# Side-chain swaps in a minibinder against a host attachment protein

A tyrosine on one helix marks the binding site of this host attachment protein from a Pseudomonadota bacterium. Elsewhere in the site, loops present arginine and aspartate side chains. The starting binder, 65 residues long, laid two helices across this surface. All structures and binding effects described here were computed, and none was measured.

Target sequence: MKSPRTWIVIVDAHAARFFERLAPGSSVVERPELALTAPPRAPERGRAPRVQESVGPARHRIEARTPPRVAHERAFLEKVAQQLGSYAEADAFDQIIISAPARAAGLLKPALPRAVNAKLKDVWIKDLVHEGAPDIERRLNDR

Starting binder: SEKRKKKIKIAKQLISATEKFIMALKRKLASGSPSEEAEKRIKAEIAAAKEFLKRQQAKLKELQQ

Predicted complex (target, then binder):
Amino acid sequence: MKSPRTWIVIVDAHAARFFERLAPGSSVVERPELALTAPPRAPERGRAPRVQESVGPARHRIEARTPPRVAHERAFLEKVAQQLGSYAEADAFDQIIISAPARAAGLLKPALPRAVNAKLKDVWIKDLVHEGAPDIERRLNDR
Amino acid sequence: SEKRKKKIKIAKQLISATEKFIMALKRKLASGSPSEEAEKRIKAEIAAAKEFLKRQQAKLKELQQ
Repeated sequence: MKSPRTWIVIVDAHAARFFERLAPGSSVVERPELALTAPPRAPERGRAPRVQESVGPARHRIEARTPPRVAHERAFLEKVAQQLGSYAEADAFDQIIISAPARAAGLLKPALPRAVNAKLKDVWIKDLVHEGAPDIERRLNDR
Repeated sequence: SEKRKKKIKIAKQLISATEKFIMALKRKLASGSPSEEAEKRIKAEIAAAKEFLKRQQAKLKELQQ
């Protein structure tokens, strides 16, 4: 049996960092060129939100009242999920572990495509965004 | 098809990203004067990245036929 290539993706509401282990017992290597970063949330200067009541009698622009911060975070995590799906279909990894704090995991997991779920080995509900490859490697070895 | 075009785009994306990664590692070797231990690790990382690159290049060639 061939040893699985494992990706460990550390995700929060603002960034996704990618780490790779080629086989069990191998070192963990960060792949910073794959990192995703949420774009800055645009301030709504000089533009009224379109949810404000218009003057015309026949037209209301009604948007769901999702807080802008949550909508922005959801959009980023959906982009992460779609990117992971594309990589899964490209066979970039054989197994994936995803780490995210609880709120980010709650937004990310429902968005994961079937191709990612088919390779999902574990989900770590932890904020590990500041850890480096040696810390990730130690966590893999302790499990 | 649109599915094939998407797969080609992803393969090209992975190839480009991996080439950047290899170049950054090679710059570390050339400019950093790393310790023997760090040099060995960087060379192993380059070898692994080159193997991944070959796999994605072969996939791209297959998709473009």

Each candidate was made from the working design, the best so far, and compared with it.

## 1. K6R and I10R

Predicted affinity following K6R and I10R turned out much lower, and the candidate had no reliable pose. On the binder's first helix, I10 had rested against the target's S86 and Y87, while K6 only grazed S86. A long, charged arginine may have suited that aromatic patch poorly, although either swap could have been responsible.

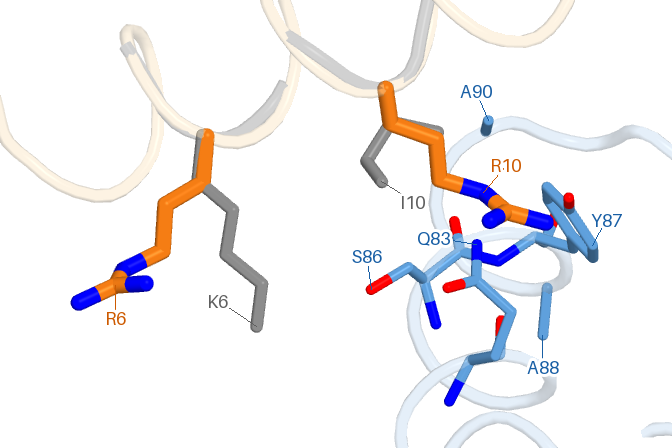
I10R and K6R overlaid on the earlier pose near the target's S86, Y87 and A90, with old side chains gray, new ones orange and target residues blue. In every panel, a dashed line is a polar contact in that particular model; the text counts only contacts that most of the models share.

## 2. I10V and A48Q

I10V with A48Q gave a large gain in predicted affinity and became the working design. The pose shifted, and the smaller V10 reached the target's A90 as well as S86 and Y87. On the second helix, A48 had touched the target's L22, whereas Q48 lay against V29 and hydrogen-bonded to R31 through its own backbone.

The binder's K3 and K6 gained salt bridges to the target's D91 and E89, respectively, while T18 and F21 lost contact with R31. The benefit may have come from this overall reseating.

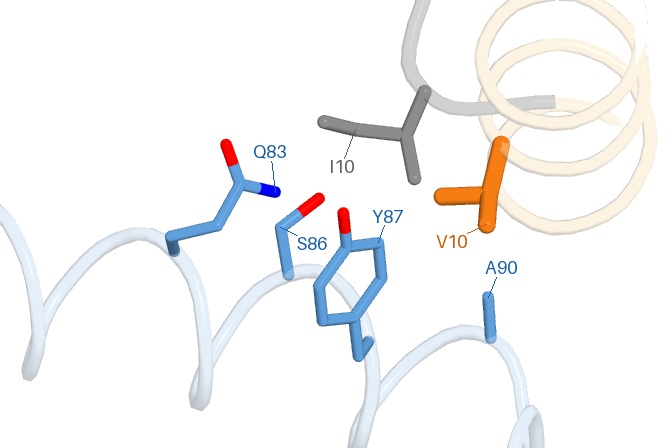
I10V beside the target's S86, Y87 and A90.

## 3. F21L and A49G

Following F21L and A49G, modelled binding was greatly reduced. The first-helix F21 had covered the target's P32 and E33, but L21 met V29 and R31 in a shifted pose that lacked the K3 and K6 salt bridges. A49 had only brushed E33, and G49 brushed L22. Glycine's flexibility may have loosened the second helix.

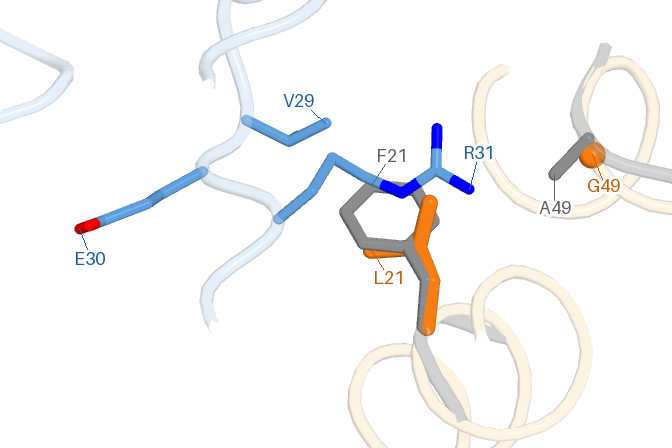
F21L and A49G near the target's V29, E30 and R31, with the old binder overlaid on the new pose.

## 4. K6V and F52Y

K6V with F52Y was predicted to be strongly destabilizing for binding. V6 touched the target's E89 and A90 but could not retain lysine's salt bridge to E89. On the second helix, F52 had nestled against the target's R31 and L34, whereas Y52 met R31 and E33, and Q48 lost its backbone bond. Either the missing charge or the added hydroxyl could have mattered.

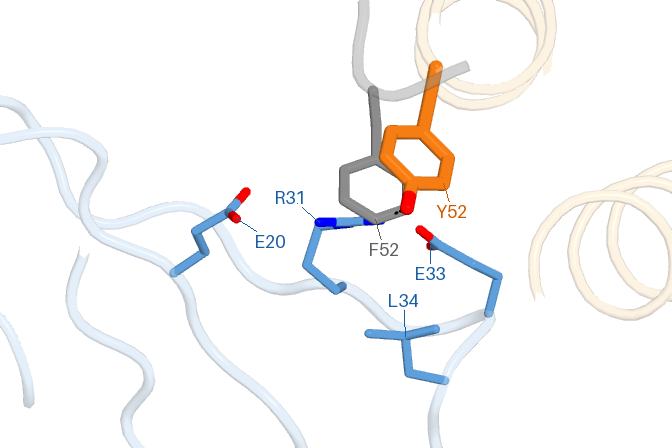
F52Y among the target's R31, E33 and L34.

## 5. L14Y and F52Q

Computed affinity following L14Y and F52Q was much lower. The first-helix L14 had lain against the target's L34 and Y87. Y14 kept L34, reached W7 and A92, and hydrogen-bonded to E20, while Q52 bonded to Q83 and the backbone of L34 and A35. The pose moved, and the binder's K3 and K7 lost their salt bridges to D91. The new polar contacts apparently did not compensate for the disturbed packing and lost charge pairs.

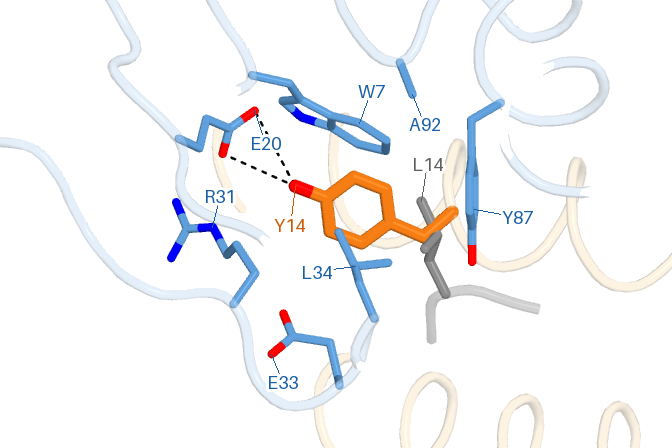
L14Y among the target's W7, E20, L34, Y87 and A92.

## 6. K6L and V10Q

K6L with V10Q brought a large loss of predicted affinity, and no dependable pose emerged. The swaps removed the charge that had paired with the target's E89 and put a polar amide where valine had fitted against S86, Y87 and A90. Both were plausible causes.

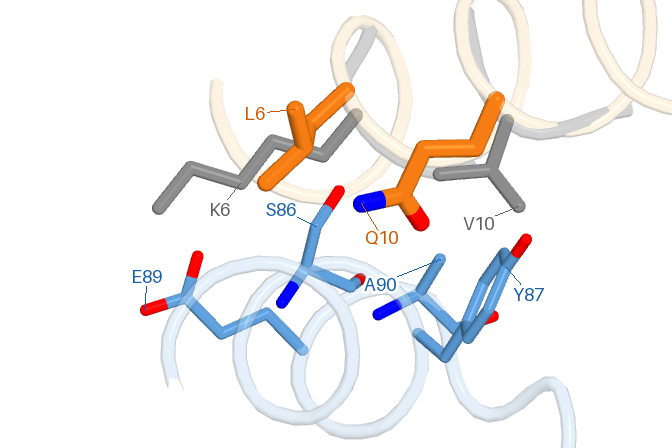
V10Q and K6L overlaid on the earlier pose near the target's Y87, E89 and A90.

## 7. T18R and K59I

Following T18R and K59I, expected binding was sharply reduced. The first-helix T18 had leaned on the target's E33. R18 added a salt bridge there but also approached the like-charged R31, and Q48 lost its hold on V29 and R31. On the second helix, K59 had skimmed the target's A90 and D91, while I59 made no lasting contact. Repulsion near R31 may have outweighed the new bridge.

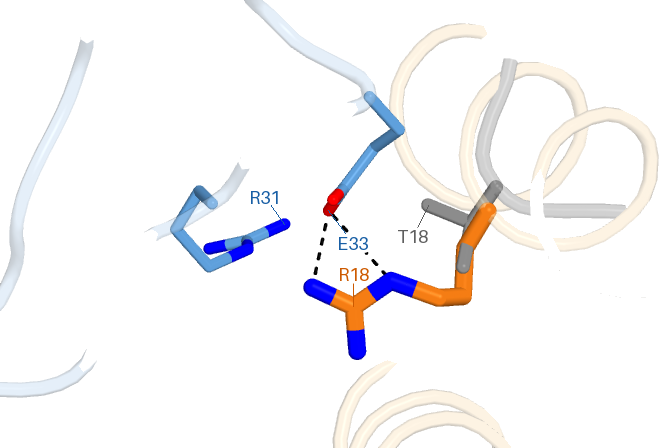
T18R beside the target's R31 and E33.

## 8. A17L and K59R

A17L with K59R was predicted to stabilize binding and became the working design. On the first helix, A17 had grazed the target's E33, and L17 extended that light contact to L34 and Y87. Unlike lysine, R59 hydrogen-bonded to the backbone of the target's A90 and D91, despite the nearby positive R5. Arginine's several donors suit backbone carbonyls, which may explain part of the gain. The binder's Q13 also acquired a bond to Q83, and R55 came against L22.

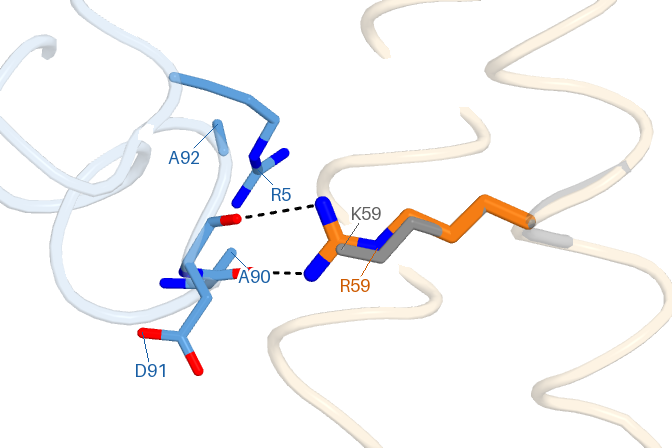
K59R beside the target's R5, A90 and D91.

## 9. F21L and I42A

Predicted affinity following F21L and I42A turned out far lower, with no trustworthy pose. Leucine replaced the ring that had covered the target's P32 and E33. I42, on the second helix, had made no persistent target contact, so any harm from shortening it was probably indirect, perhaps through the binder's own packing.

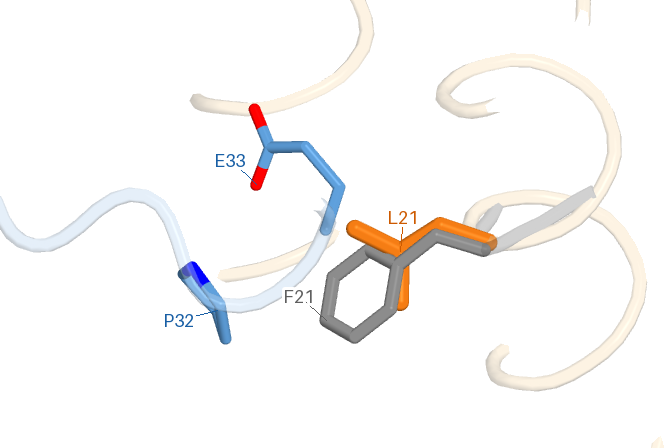
F21L overlaid on the earlier pose beside the target's P32 and E33.

## 10. S35G and Q48S

S35G with Q48S left predicted affinity near parity, and the working design was retained. Position 35, in the binder's loop, stayed clear of the target. S48 gave up glutamine's contact with the target's V29 but kept the backbone bond to R31 and added a side-chain bond, apparently an even exchange.

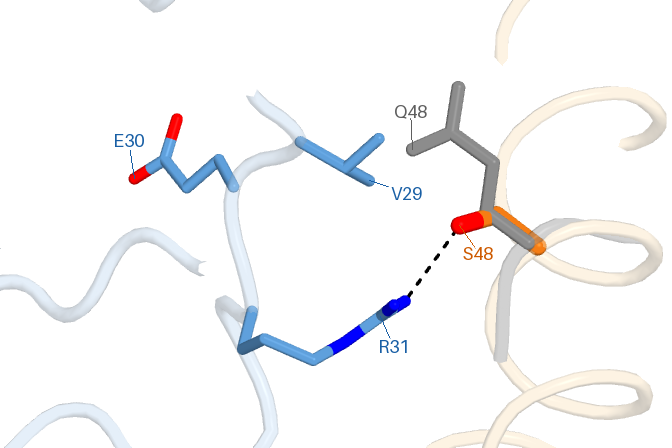
Q48S beside the target's V29, E30 and R31.

## 11. E45Q and Q48S

Following E45Q and Q48S, modelled binding was essentially unaltered. The second-helix E45 had scarcely reached the target's P32, and Q45 made no stable contact. S48 again bonded to R31. The binder's T18 and F52 lost their respective contacts with E33 and L34 at no evident net cost.

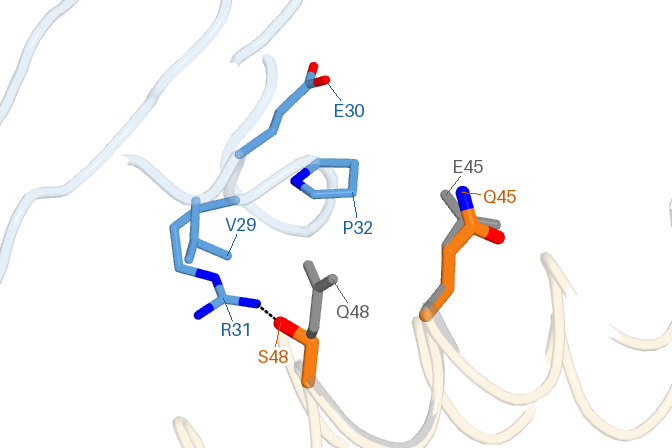
Q48S and E45Q near the target's V29, R31 and P32.

## 12. E19K and Q48S

E19K with Q48S was about neutral for predicted binding. Neither glutamate nor lysine at first-helix position 19 engaged the target, which probably explains why the charge reversal was tolerated. S48 repeated its bonds to the target's R31.

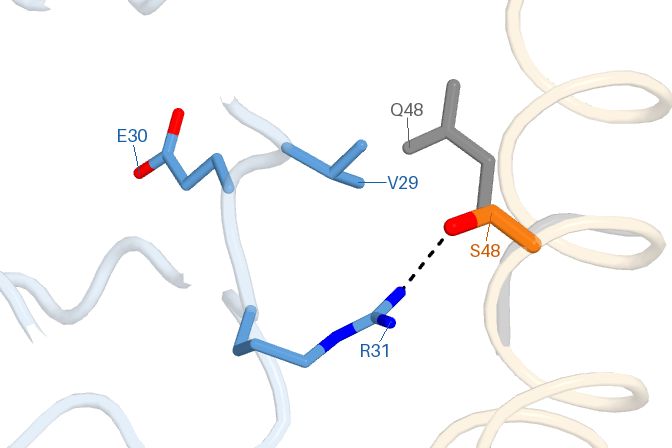
Q48S next to the target's V29, E30 and R31.

## 13. Q48S and A49G

Computed affinity following Q48S and A49G was much lower. S48 now met the target's E20 and L22 rather than V29 and R31, G49 lost alanine's faint contact with E33, and R59 lost its bond to D91. Since Q48S had been tolerated with other partners, suspicion fell on glycine, present also in candidate 3, and its tendency to weaken helices.

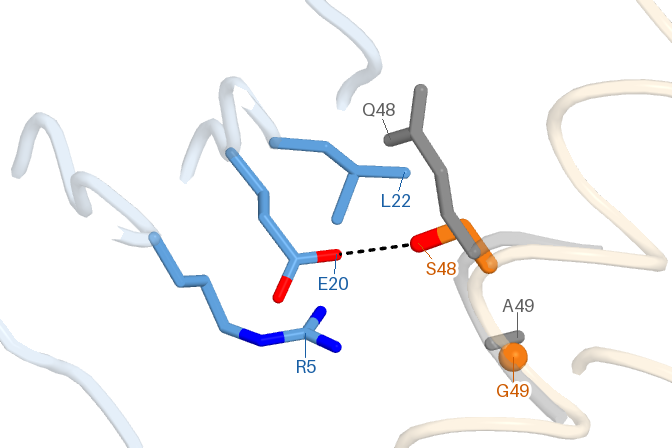
Q48S and A49G near the target's R5, E20 and L22, with the old binder overlaid on the new pose.

## 14. L14I and F21L

L14I with F21L gave approximate parity in predicted affinity. I14 preserved the packing on the target's L34 and Y87, and L21 preserved that on P32 and E33. A ring at position 21 was therefore not always required, suggesting that the losses in candidates 3 and 9 involved the accompanying swaps.

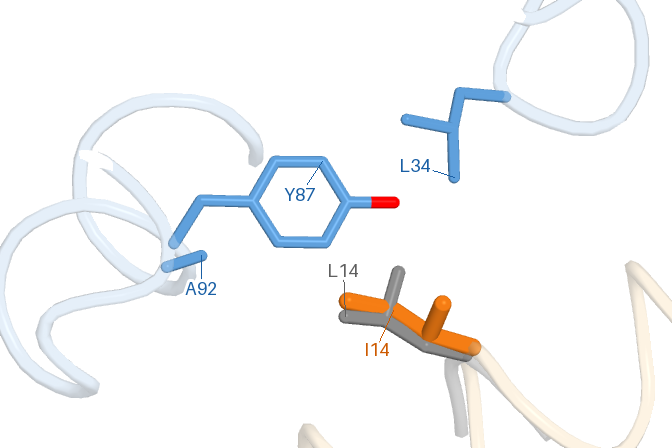
L14I beside the target's L34, Y87 and A92.

## 15. F21M and E45S

Following F21M and E45S, expected binding was little altered. The flexible, nonpolar M21 covered the target's P32 and E33 as phenylalanine had. S45 lacked glutamate's marginal contact with P32, which again seemed dispensable.

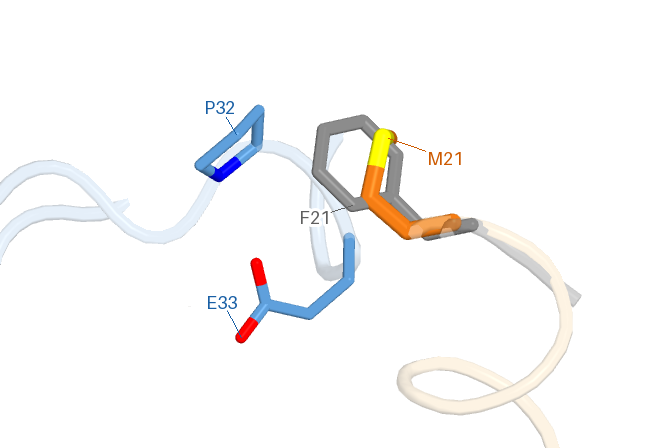
F21M against the target's P32 and E33.

## 16. L17V and F52Y

L17V with F52Y was predicted to destabilize binding severely. V17 settled on the target's E33 without leucine's light touch on L34 and Y87. As in candidate 4, Y52 traded L34 for E33, and Q48 lost its backbone bond to R31, here bonding to the backbone of E30 instead. The recurrence suggested that the hydroxyl fitted poorly, although F52Y was never tested alone.

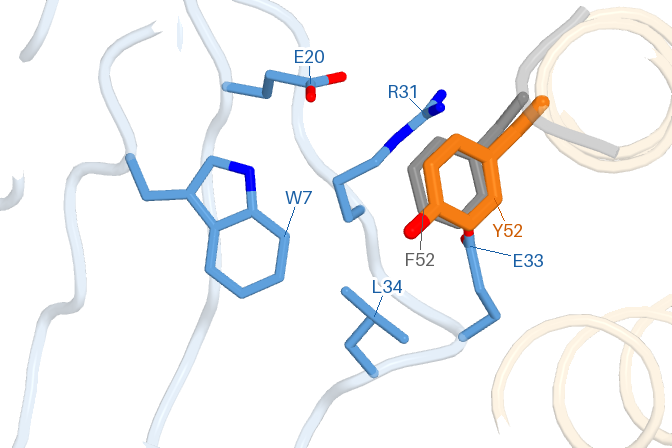
F52Y among the target's E20, R31, E33 and L34.

## What the predictions favored

Candidate 8 was the best overall, carrying I10V, A48Q, A17L and K59R, with a confidently modelled interface and far better predicted binding than the start.

Final binder: SEKRKKKIKVAKQLISLTEKFIMALKRKLASGSPSEEAEKRIKAEIAQAKEFLKRQQARLKELQQ

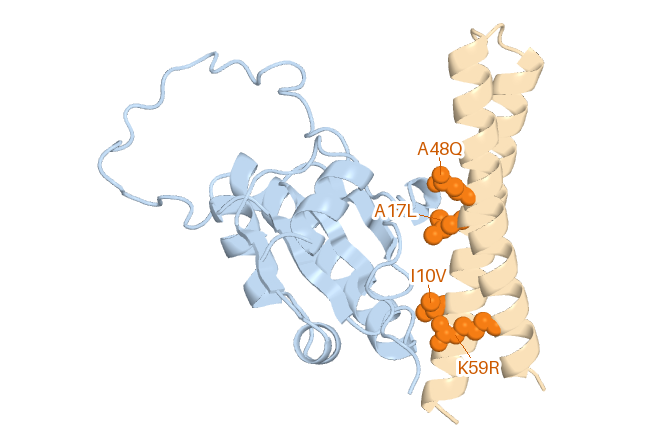
The final complex, with the target pale blue, the binder pale orange and side chains that differ from the start as orange spheres.

The predictions favored nonpolar packing: valine at binder position 10 against the target's Y87 and A90, leucine or isoleucine at 14 against L34 and Y87, and phenylalanine at 52 against R31 and L34. Position 21 accepted phenylalanine, methionine or, in one pairing, leucine over P32 and E33.

Around this core, the favored design placed lysines at binder positions 3, 6 and 7 opposite the target's E89 and D91, and arginine at 59 against the backbone of A90 and D91, a swap that arrived together with leucine at 17. Glutamine or serine served at 48, beside the target's R31, while binder positions 19, 35 and 45 tolerated change.

Since all swaps came in pairs, the cautions are inferences. The predictions argued against long polar side chains at binder position 10, loss of lysine at 6, tyrosine at 14, arginine at 18, alanine at 42, glycine at 49, and tyrosine or glutamine at 52.